Client: The target is a HicA family toxin from Mycobacteriales, part of a type II toxin-antitoxin system, and the binder is a nanobody.

Target sequence: MGDGEFPSLKATKLLQILKKRLGYTVVKGSRKGGGSHCDLVADGRKKIRWAFHNKVSVPPRSVKSVLVDQAGLTVEEAKEVLGIV

Starting nanobody: QVQLQESGGGLVQPGGSLRLSCAASGSVPGFFRMGWYRQAPGKQREPVAISFTAGPPKYAEPVKGRFTISRDNAQNKVYLQMNSLKPEDTAVYYCWLRLVGYEEESWGQGTQVTVSS

Computed backbone of the complex, before any changes:
């Protein structure tokens, strides 16, 4: 039900949303075991483990998981951030 | 870190109109709710109108149909058009902002609105 209401997004688009709309920044040197994985941090928000390559389209359930489970938004807040209220 | 500055309050006759403005400055990340609360003497501060980044605004029942909130996202400003003012609208009006997903709120200093003959 809730997953079907979320879009898929290109990884670059989702990352830009996290940075510009939620204030996340990439933590340099936070990688473990691979070149494209990193942590995203924002004051007052939960840390996000970012594991998507730039060319990937992030499926709806993963878009929801990043915003709700990792960033700590409610579903309603996540939809507001994506512009799909 | 967000600073809010209200303007546009004053004294007005019953039935008159005022337009309040609020500008947000400082480091304002892209998604936030803005709006107006008011506090009459001896009463609790109460919400008046809330503008969401997406979706329709929300109004307190006593002001529906008389007040209209609008928002200029390019300038991080919010406006409250107050029509058909009544003596019970007399209060200090506060601009309010909250980043989506945060519990912390930012408040302006308030602007006095007095509706009196």

Which site are we discussing?

Consultant: On the target, it spans helical residues K20 to L22, E76, E77 and K79 to L82, plus loop residues G23, D43 to R45, L73, G83 and I84. Numbering runs sequentially along each chain, without an antibody scheme. All structures and binding effects here are computed, and none has been tested experimentally. Each design is compared with the incumbent, the best nanobody so far.

Client: Is F52W, in the nanobody's CDR2, likely to hurt the interaction?

Consultant: Yes, it likely hurts. The ring grows larger, but neither this design nor the start has a reliable modelled position on the target, so contacts cannot say why.

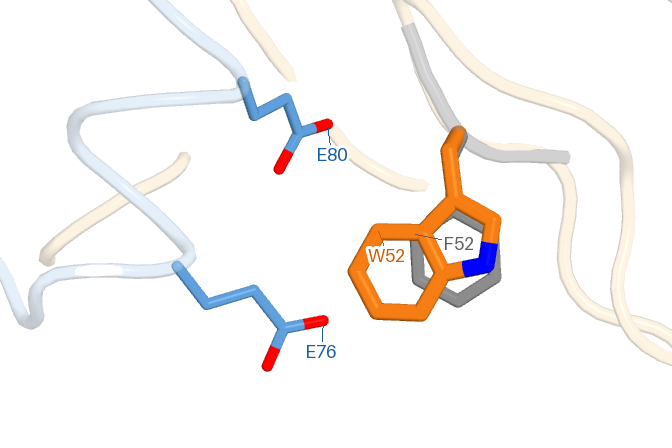
F52W near target E76 and E80, with the old side chain gray, the new one orange and target residues blue. Here and below, any dashes link polar atoms that lie close in one sampled model; the text counts only contacts that most of the models share.

Client: If A54P/V100A/Y102S were made, would binding suffer?

Consultant: Yes, predicted binding suffers. Proline stiffens CDR2 while two CDR3 side chains shrink, and the docking stays uncertain.

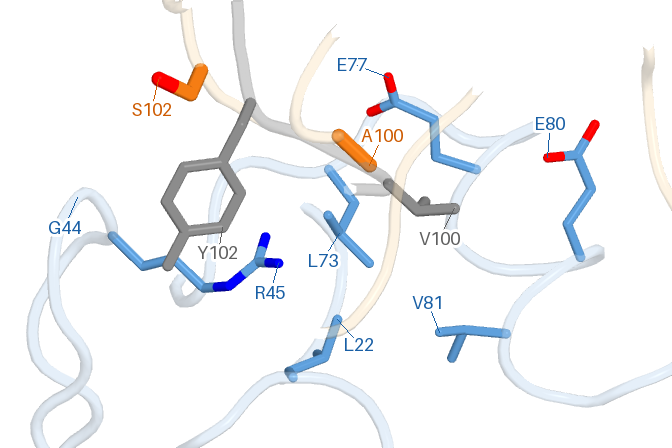
V100A/Y102S with target R45, E77 and V81.

Client: Would F52Y be a stronger or weaker candidate?

Consultant: Neither; it is predicted to be about equivalent. An added hydroxyl seems tolerated, but it does not settle the docking, and the start remains the incumbent.

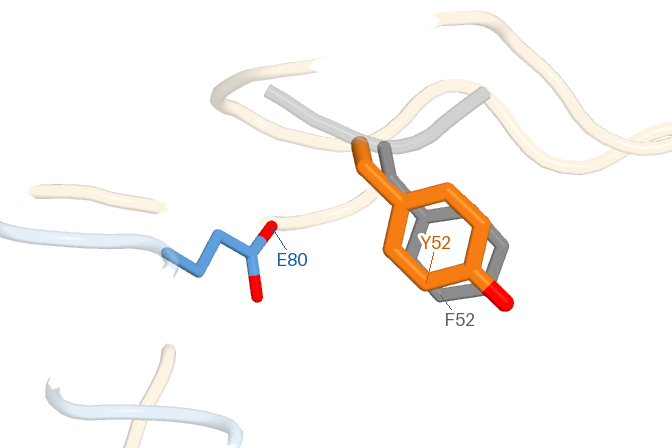
F52Y beside target E80.

Client: How does G30R/G101D/Y102R affect recognition?

Consultant: Predicted recognition suffers. Three charges enter CDR1 and CDR3, two replacing flexible glycines, with no dependable interface to show for it.

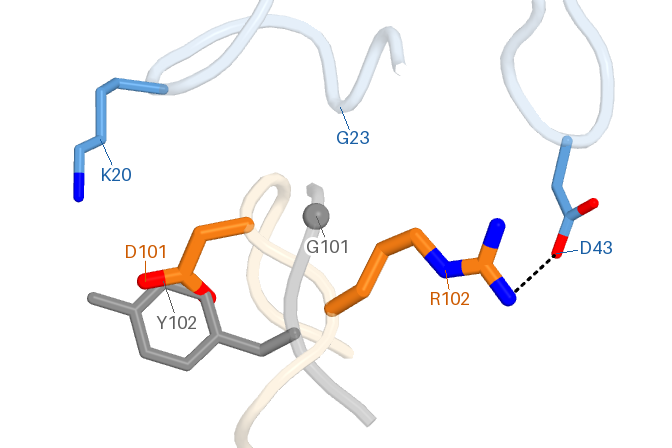
G101D/Y102R with target K20, G23 and D43, the old binder overlaid on the new pose.

Client: Is binding preserved in F31L/V100W/Y102E?

Consultant: No, it is computed to fall. CDR1 loses a ring, while CDR3 moves its bulk and gains an acid. The placement is too doubtful to blame any one swap.

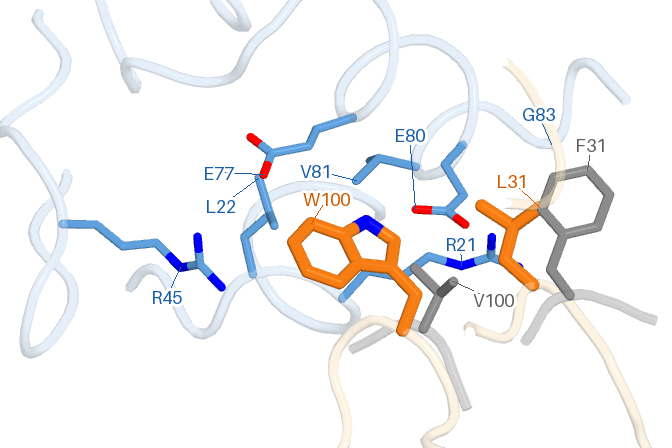
F31L/V100W with target R21, E77 and V81, the old binder overlaid on the new pose.

Client: F31E/V100Y/Y102Q: good idea or bad idea?

Consultant: Bad idea; predicted binding drops. The same three positions take polar groups, again without a trustworthy fit.

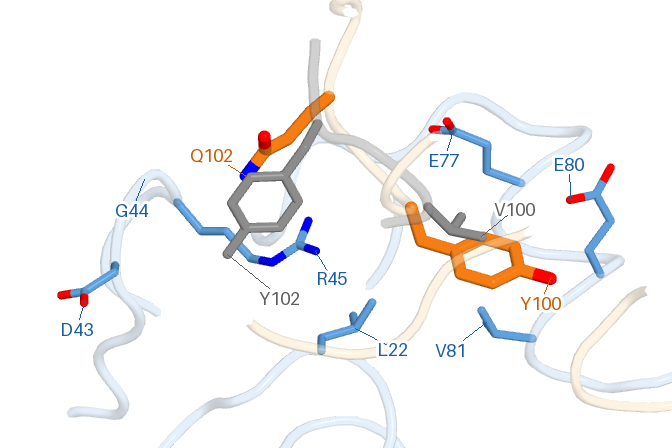
V100Y/Y102Q with target G44, R45 and E77.

Client: Is G30E likely to hurt?

Consultant: Yes, it likely does. Glutamate adds charge and restricts the CDR1 backbone, but the uncertain docking cannot tell us which matters.

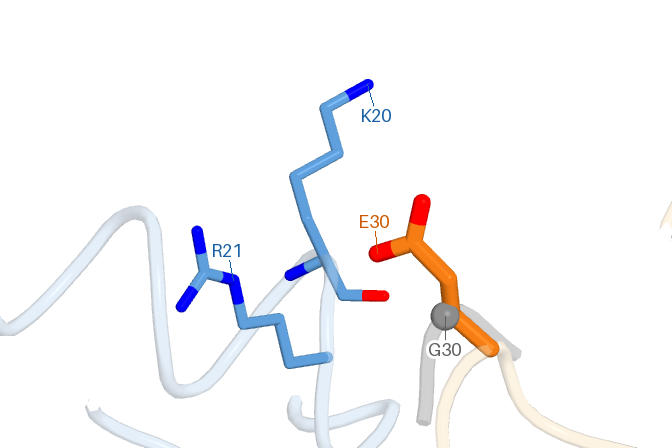
G30E near target K20 and R21.

Client: Would binding suffer with V100A alone?

Consultant: Yes, it is expected to. Trimming valine removes hydrophobic surface from CDR3, a possible cause, though no firm contacts confirm it.

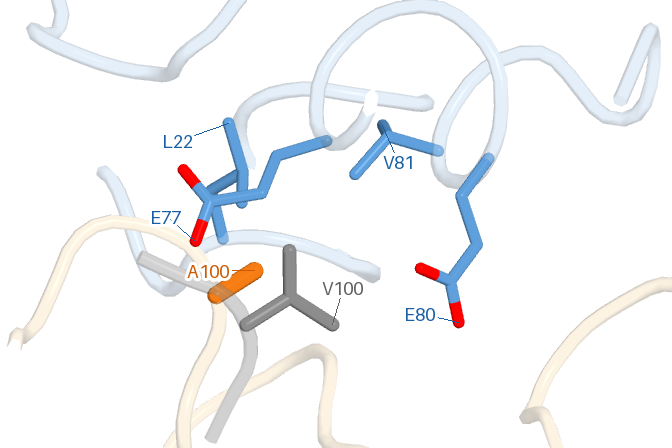
V100A with target L22, E77, E80 and V81.

Client: Is G30E/F52L stronger or weaker?

Consultant: Weaker, the predictions suggest, and still not convincingly docked. G30E already loses alone, so this says little about leucine at 52.

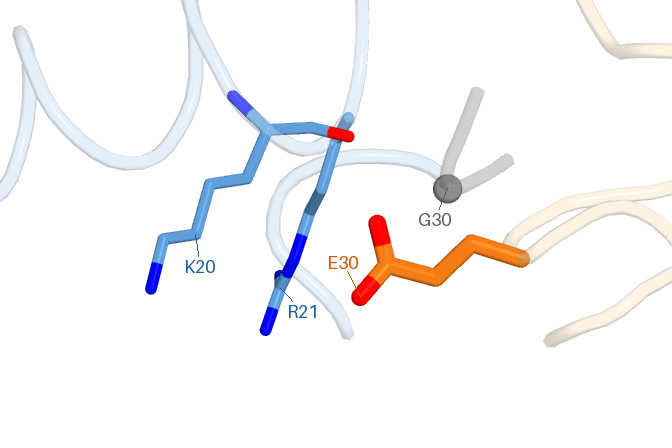
G30E, from the double swap, near target K20 and R21.

Client: What does F52S/G55N/G101E do to recognition?

Consultant: Modelled recognition suffers. CDR2 loses a ring and two glycines become polar residues, but no clear interface emerges to explain the loss.

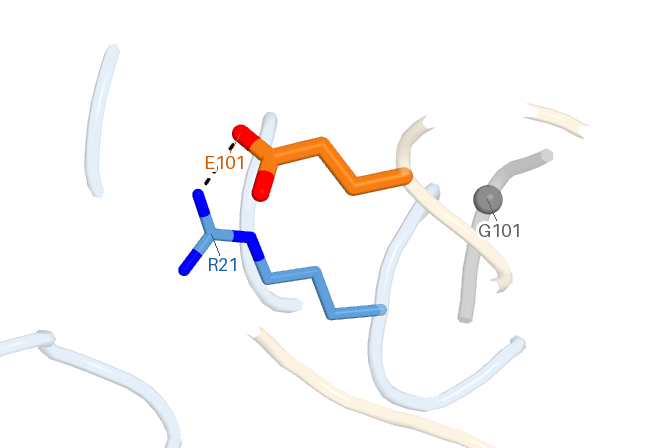
G101E near target R21, the old binder overlaid on the new pose.

Client: Does R33N/V100D preserve binding?

Consultant: No, predicted binding is reduced. CDR1 loses a positive charge and CDR3 gains a negative one. Placement remains unresolved, and the start is still the incumbent.

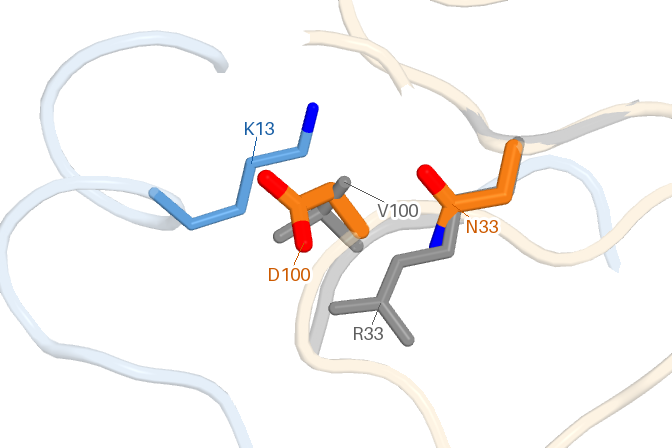
R33N/V100D with target K13, the old binder overlaid on the new pose.

Client: Y102I: good or bad for binding?

Consultant: Good; predicted affinity rises sharply. The nanobody now takes a well-defined position, with I102 in CDR3 resting against target R45. A compact, branched hydrocarbon plausibly suits the nonpolar stem of that arginine better than tyrosine does. This becomes the incumbent.

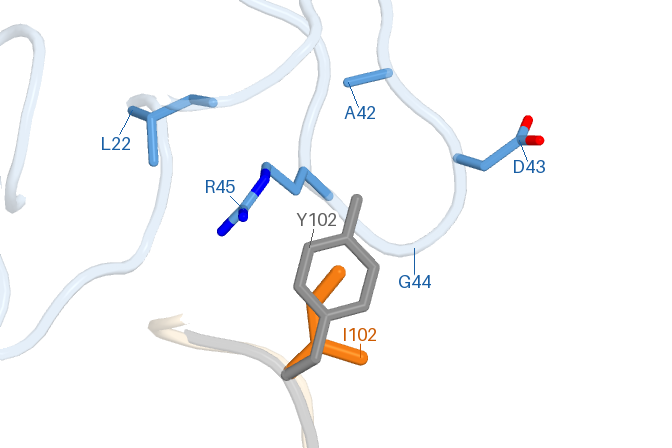
Y102I with target D43, G44 and R45.

Client: Is R33H likely to hurt the interaction?

Consultant: Yes, it likely hurts badly. In the incumbent, R33 of CDR1 forms a salt bridge with target E80. Histidine is shorter and mostly neutral, so it probably cannot replace that pairing, and the docking becomes unreliable again.

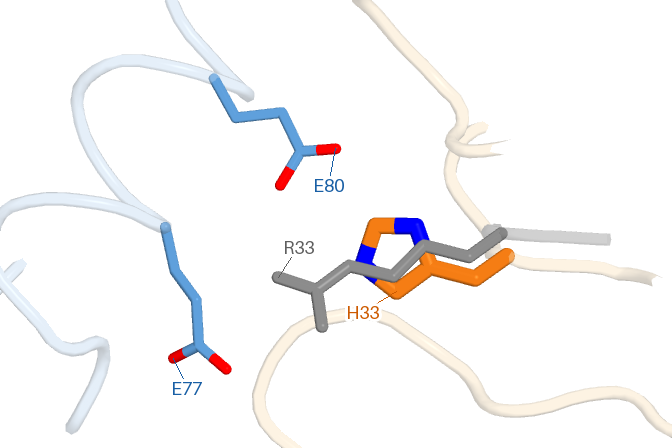
R33H with target E77 and E80.

Client: If V28I were made, would binding suffer?

Consultant: No, predicted binding improves. Neither residue makes lasting contact with the target, so the interface does not explain the gain; an effect on CDR1's shape is only a guess. I28 joins the incumbent.

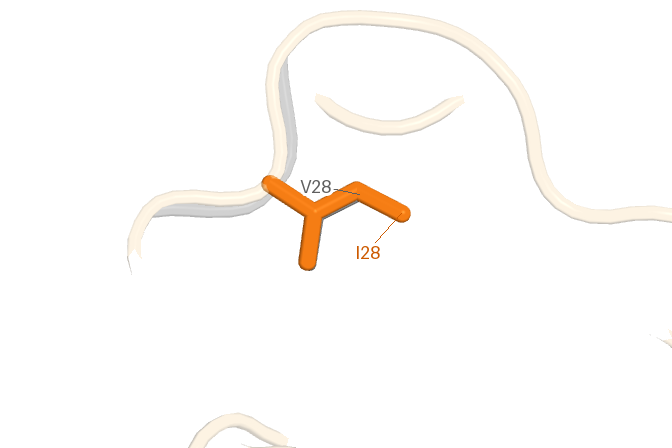
V28I, with no target residue close enough to draw.

Client: Would F31D/V100G be stronger or weaker?

Consultant: Much weaker, by prediction. Binder F31 lies against target R21 and V81 and makes a backbone-to-backbone hydrogen bond with R21. Binder V100 leans on target E77 and V81, its backbone bonding to R45. With both swaps, the defined fit disappears. Stripping away two hydrophobic side chains probably removes the packing that supports those bonds, though their shares cannot be separated.

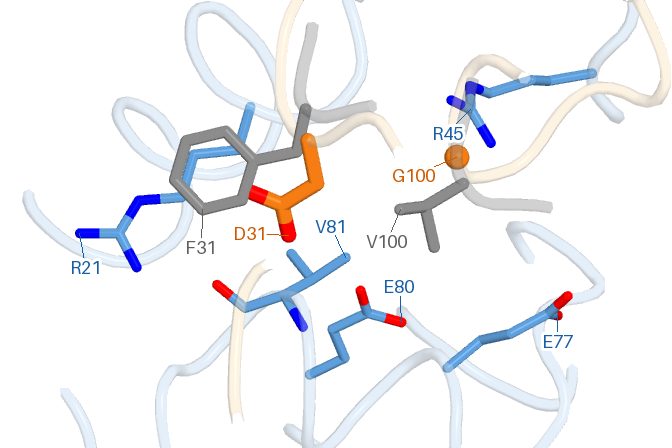
F31D/V100G with target R21, R45, E77 and V81, overlaid on the earlier design's pose.

Client: How does T53N/A54L affect recognition?

Consultant: Predicted recognition improves. In CDR2, T53 hydrogen-bonds to target E80 through both backbone and side chain, whereas N53 has no persistent contact. A54 sits against target E80 and G83, while L54 only grazes R21 and the stretch from E80 to G83. Binder V100 gains packing against E80, but these contacts do not readily account for the improvement. Both swaps are carried forward.

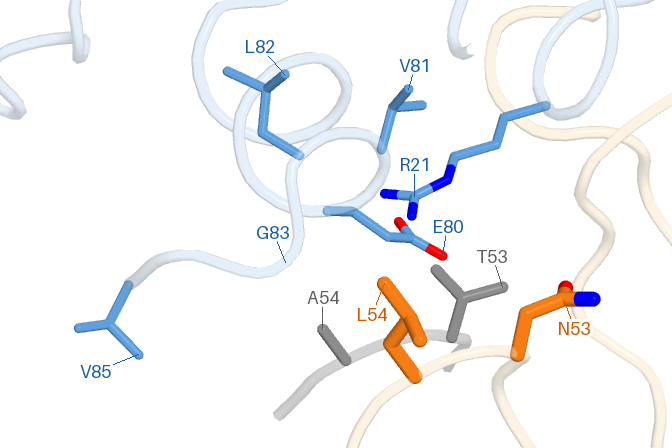
T53N/A54L with target R21, E80 and G83.

Client: Is binding preserved in G55W/L99I/E103T?

Consultant: Preserved and improved, in the models. G55 has no regular partner, but W55 spreads across target E76, K79, E80 and G83 and hydrogen-bonds to the I84 backbone. An indole offers both a broad face and a bond donor, making it the likeliest contributor, though it is not tested alone. In CDR3, position 99 just brushes target R45 either way, position 103 stays out of contact, and V100 loses its packing with target V81. All three swaps enter the incumbent.

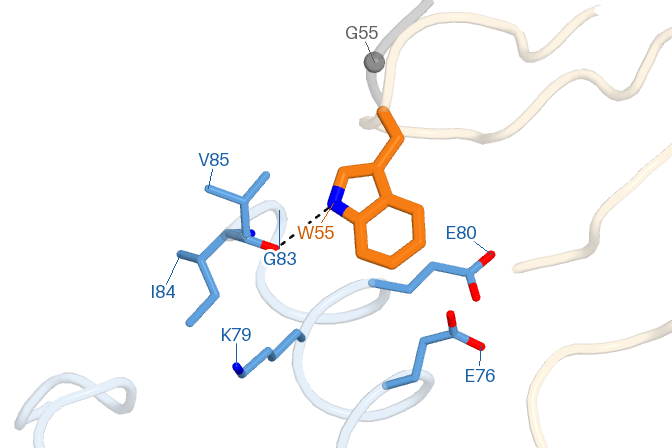
G55W with target E76, K79, E80, G83 and I84.

Client: L54R/W55Y: good idea or bad?

Consultant: Bad; computed binding drops. R54 keeps leucine's contact with target G83 and adds one with R21, but brings two positive charges together. Y55 hydrogen-bonds to the target backbone at K79, E80 and I84, yet retains only E80 from tryptophan's broad packing. Binder N53 gains a hydrogen bond to target E80 and the G101 backbone one to E77, while V100 slips off E80. Repulsion and lost packing apparently outweigh the extra bonds, so the incumbent stays.

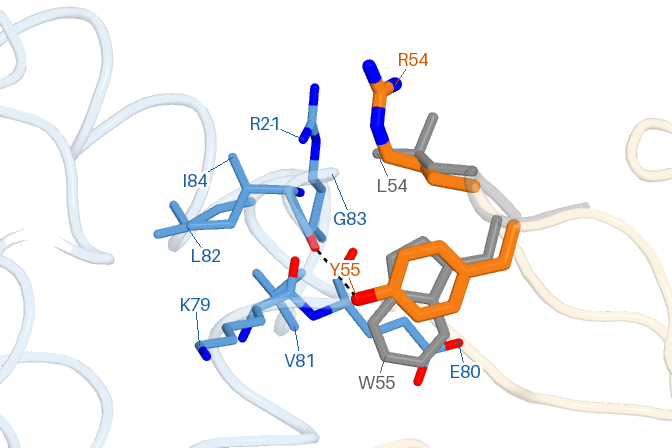
L54R/W55Y with target R21, K79, E80 and I84.

Client: Is G30W/W55K/I102R likely to hurt?

Consultant: Yes, it likely hurts a great deal. W30 settles against target L22 and G23, which glycine only skims, but K55 holds none of tryptophan's contacts. R102 trades isoleucine's packing on target G44 and R45 for a hydrogen bond to the D43 backbone, and puts its charge near R45. The binder's G101 backbone bonds to target E77, and V100 loses E80. Giving up two packed patches and adding repulsion could explain the fall, and W30's own effect remains unknown.

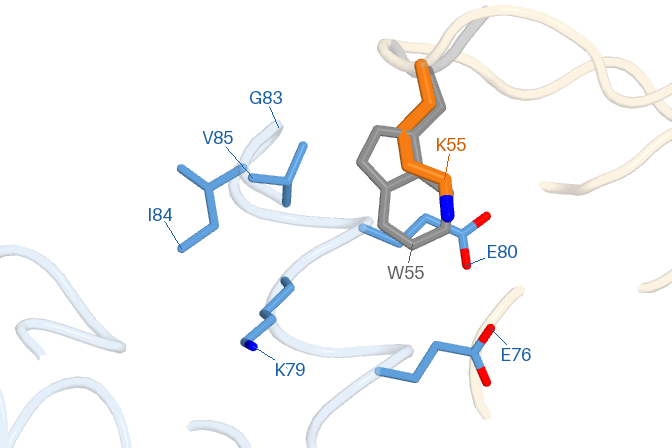
W55K with target E76, K79, E80 and I84.

Client: Which design comes out best overall?

Consultant: The one carrying V28I/T53N/A54L/G55W/L99I/Y102I/E103T. It has a confidently modelled interface and is predicted to bind far better than the start.

Final nanobody: QVQLQESGGGLVQPGGSLRLSCAASGSIPGFFRMGWYRQAPGKQREPVAISFNLWPPKYAEPVKGRFTISRDNAQNKVYLQMNSLKPEDTAVYYCWLRIVGITEESWGQGTQVTVSS

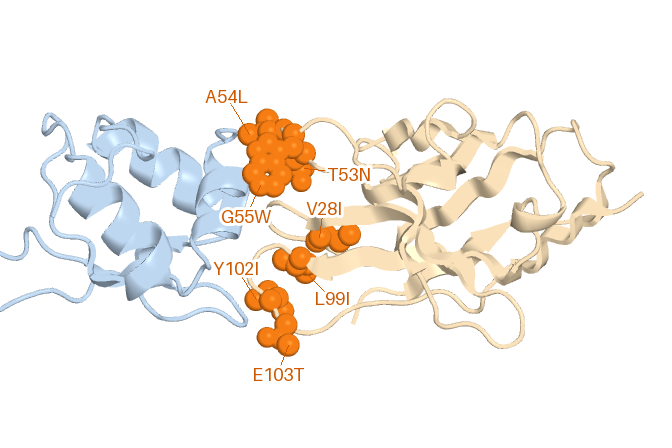
The whole final complex, with the target pale blue, the binder pale orange and side chains that differ from the start as orange spheres.

Client: So what does this target want from a binder?

Consultant: The predictions favor arginines facing its acidic helix, surrounded by hydrophobic packing. Binder R33 pairs with target E80, and R98 with E77, although R98 is never varied. Position 102 favors a compact hydrophobe against target G44 and R45, the clearest single gain. F31 supplies a ring against target R21 and V81, and V100 a branched side chain against E77 and E80, each with a backbone hydrogen bond. In CDR2, the models favor phenylalanine at 52 against target E80, leucine at 54 by G83, and tryptophan at 55 covering the helix end.

They disfavor replacing R33 with histidine or shrinking V100. Designs with combined swaps also argue against arginine at 54 or 102, near target R21 and R45, and against trading broad packing for extra hydrogen bonds.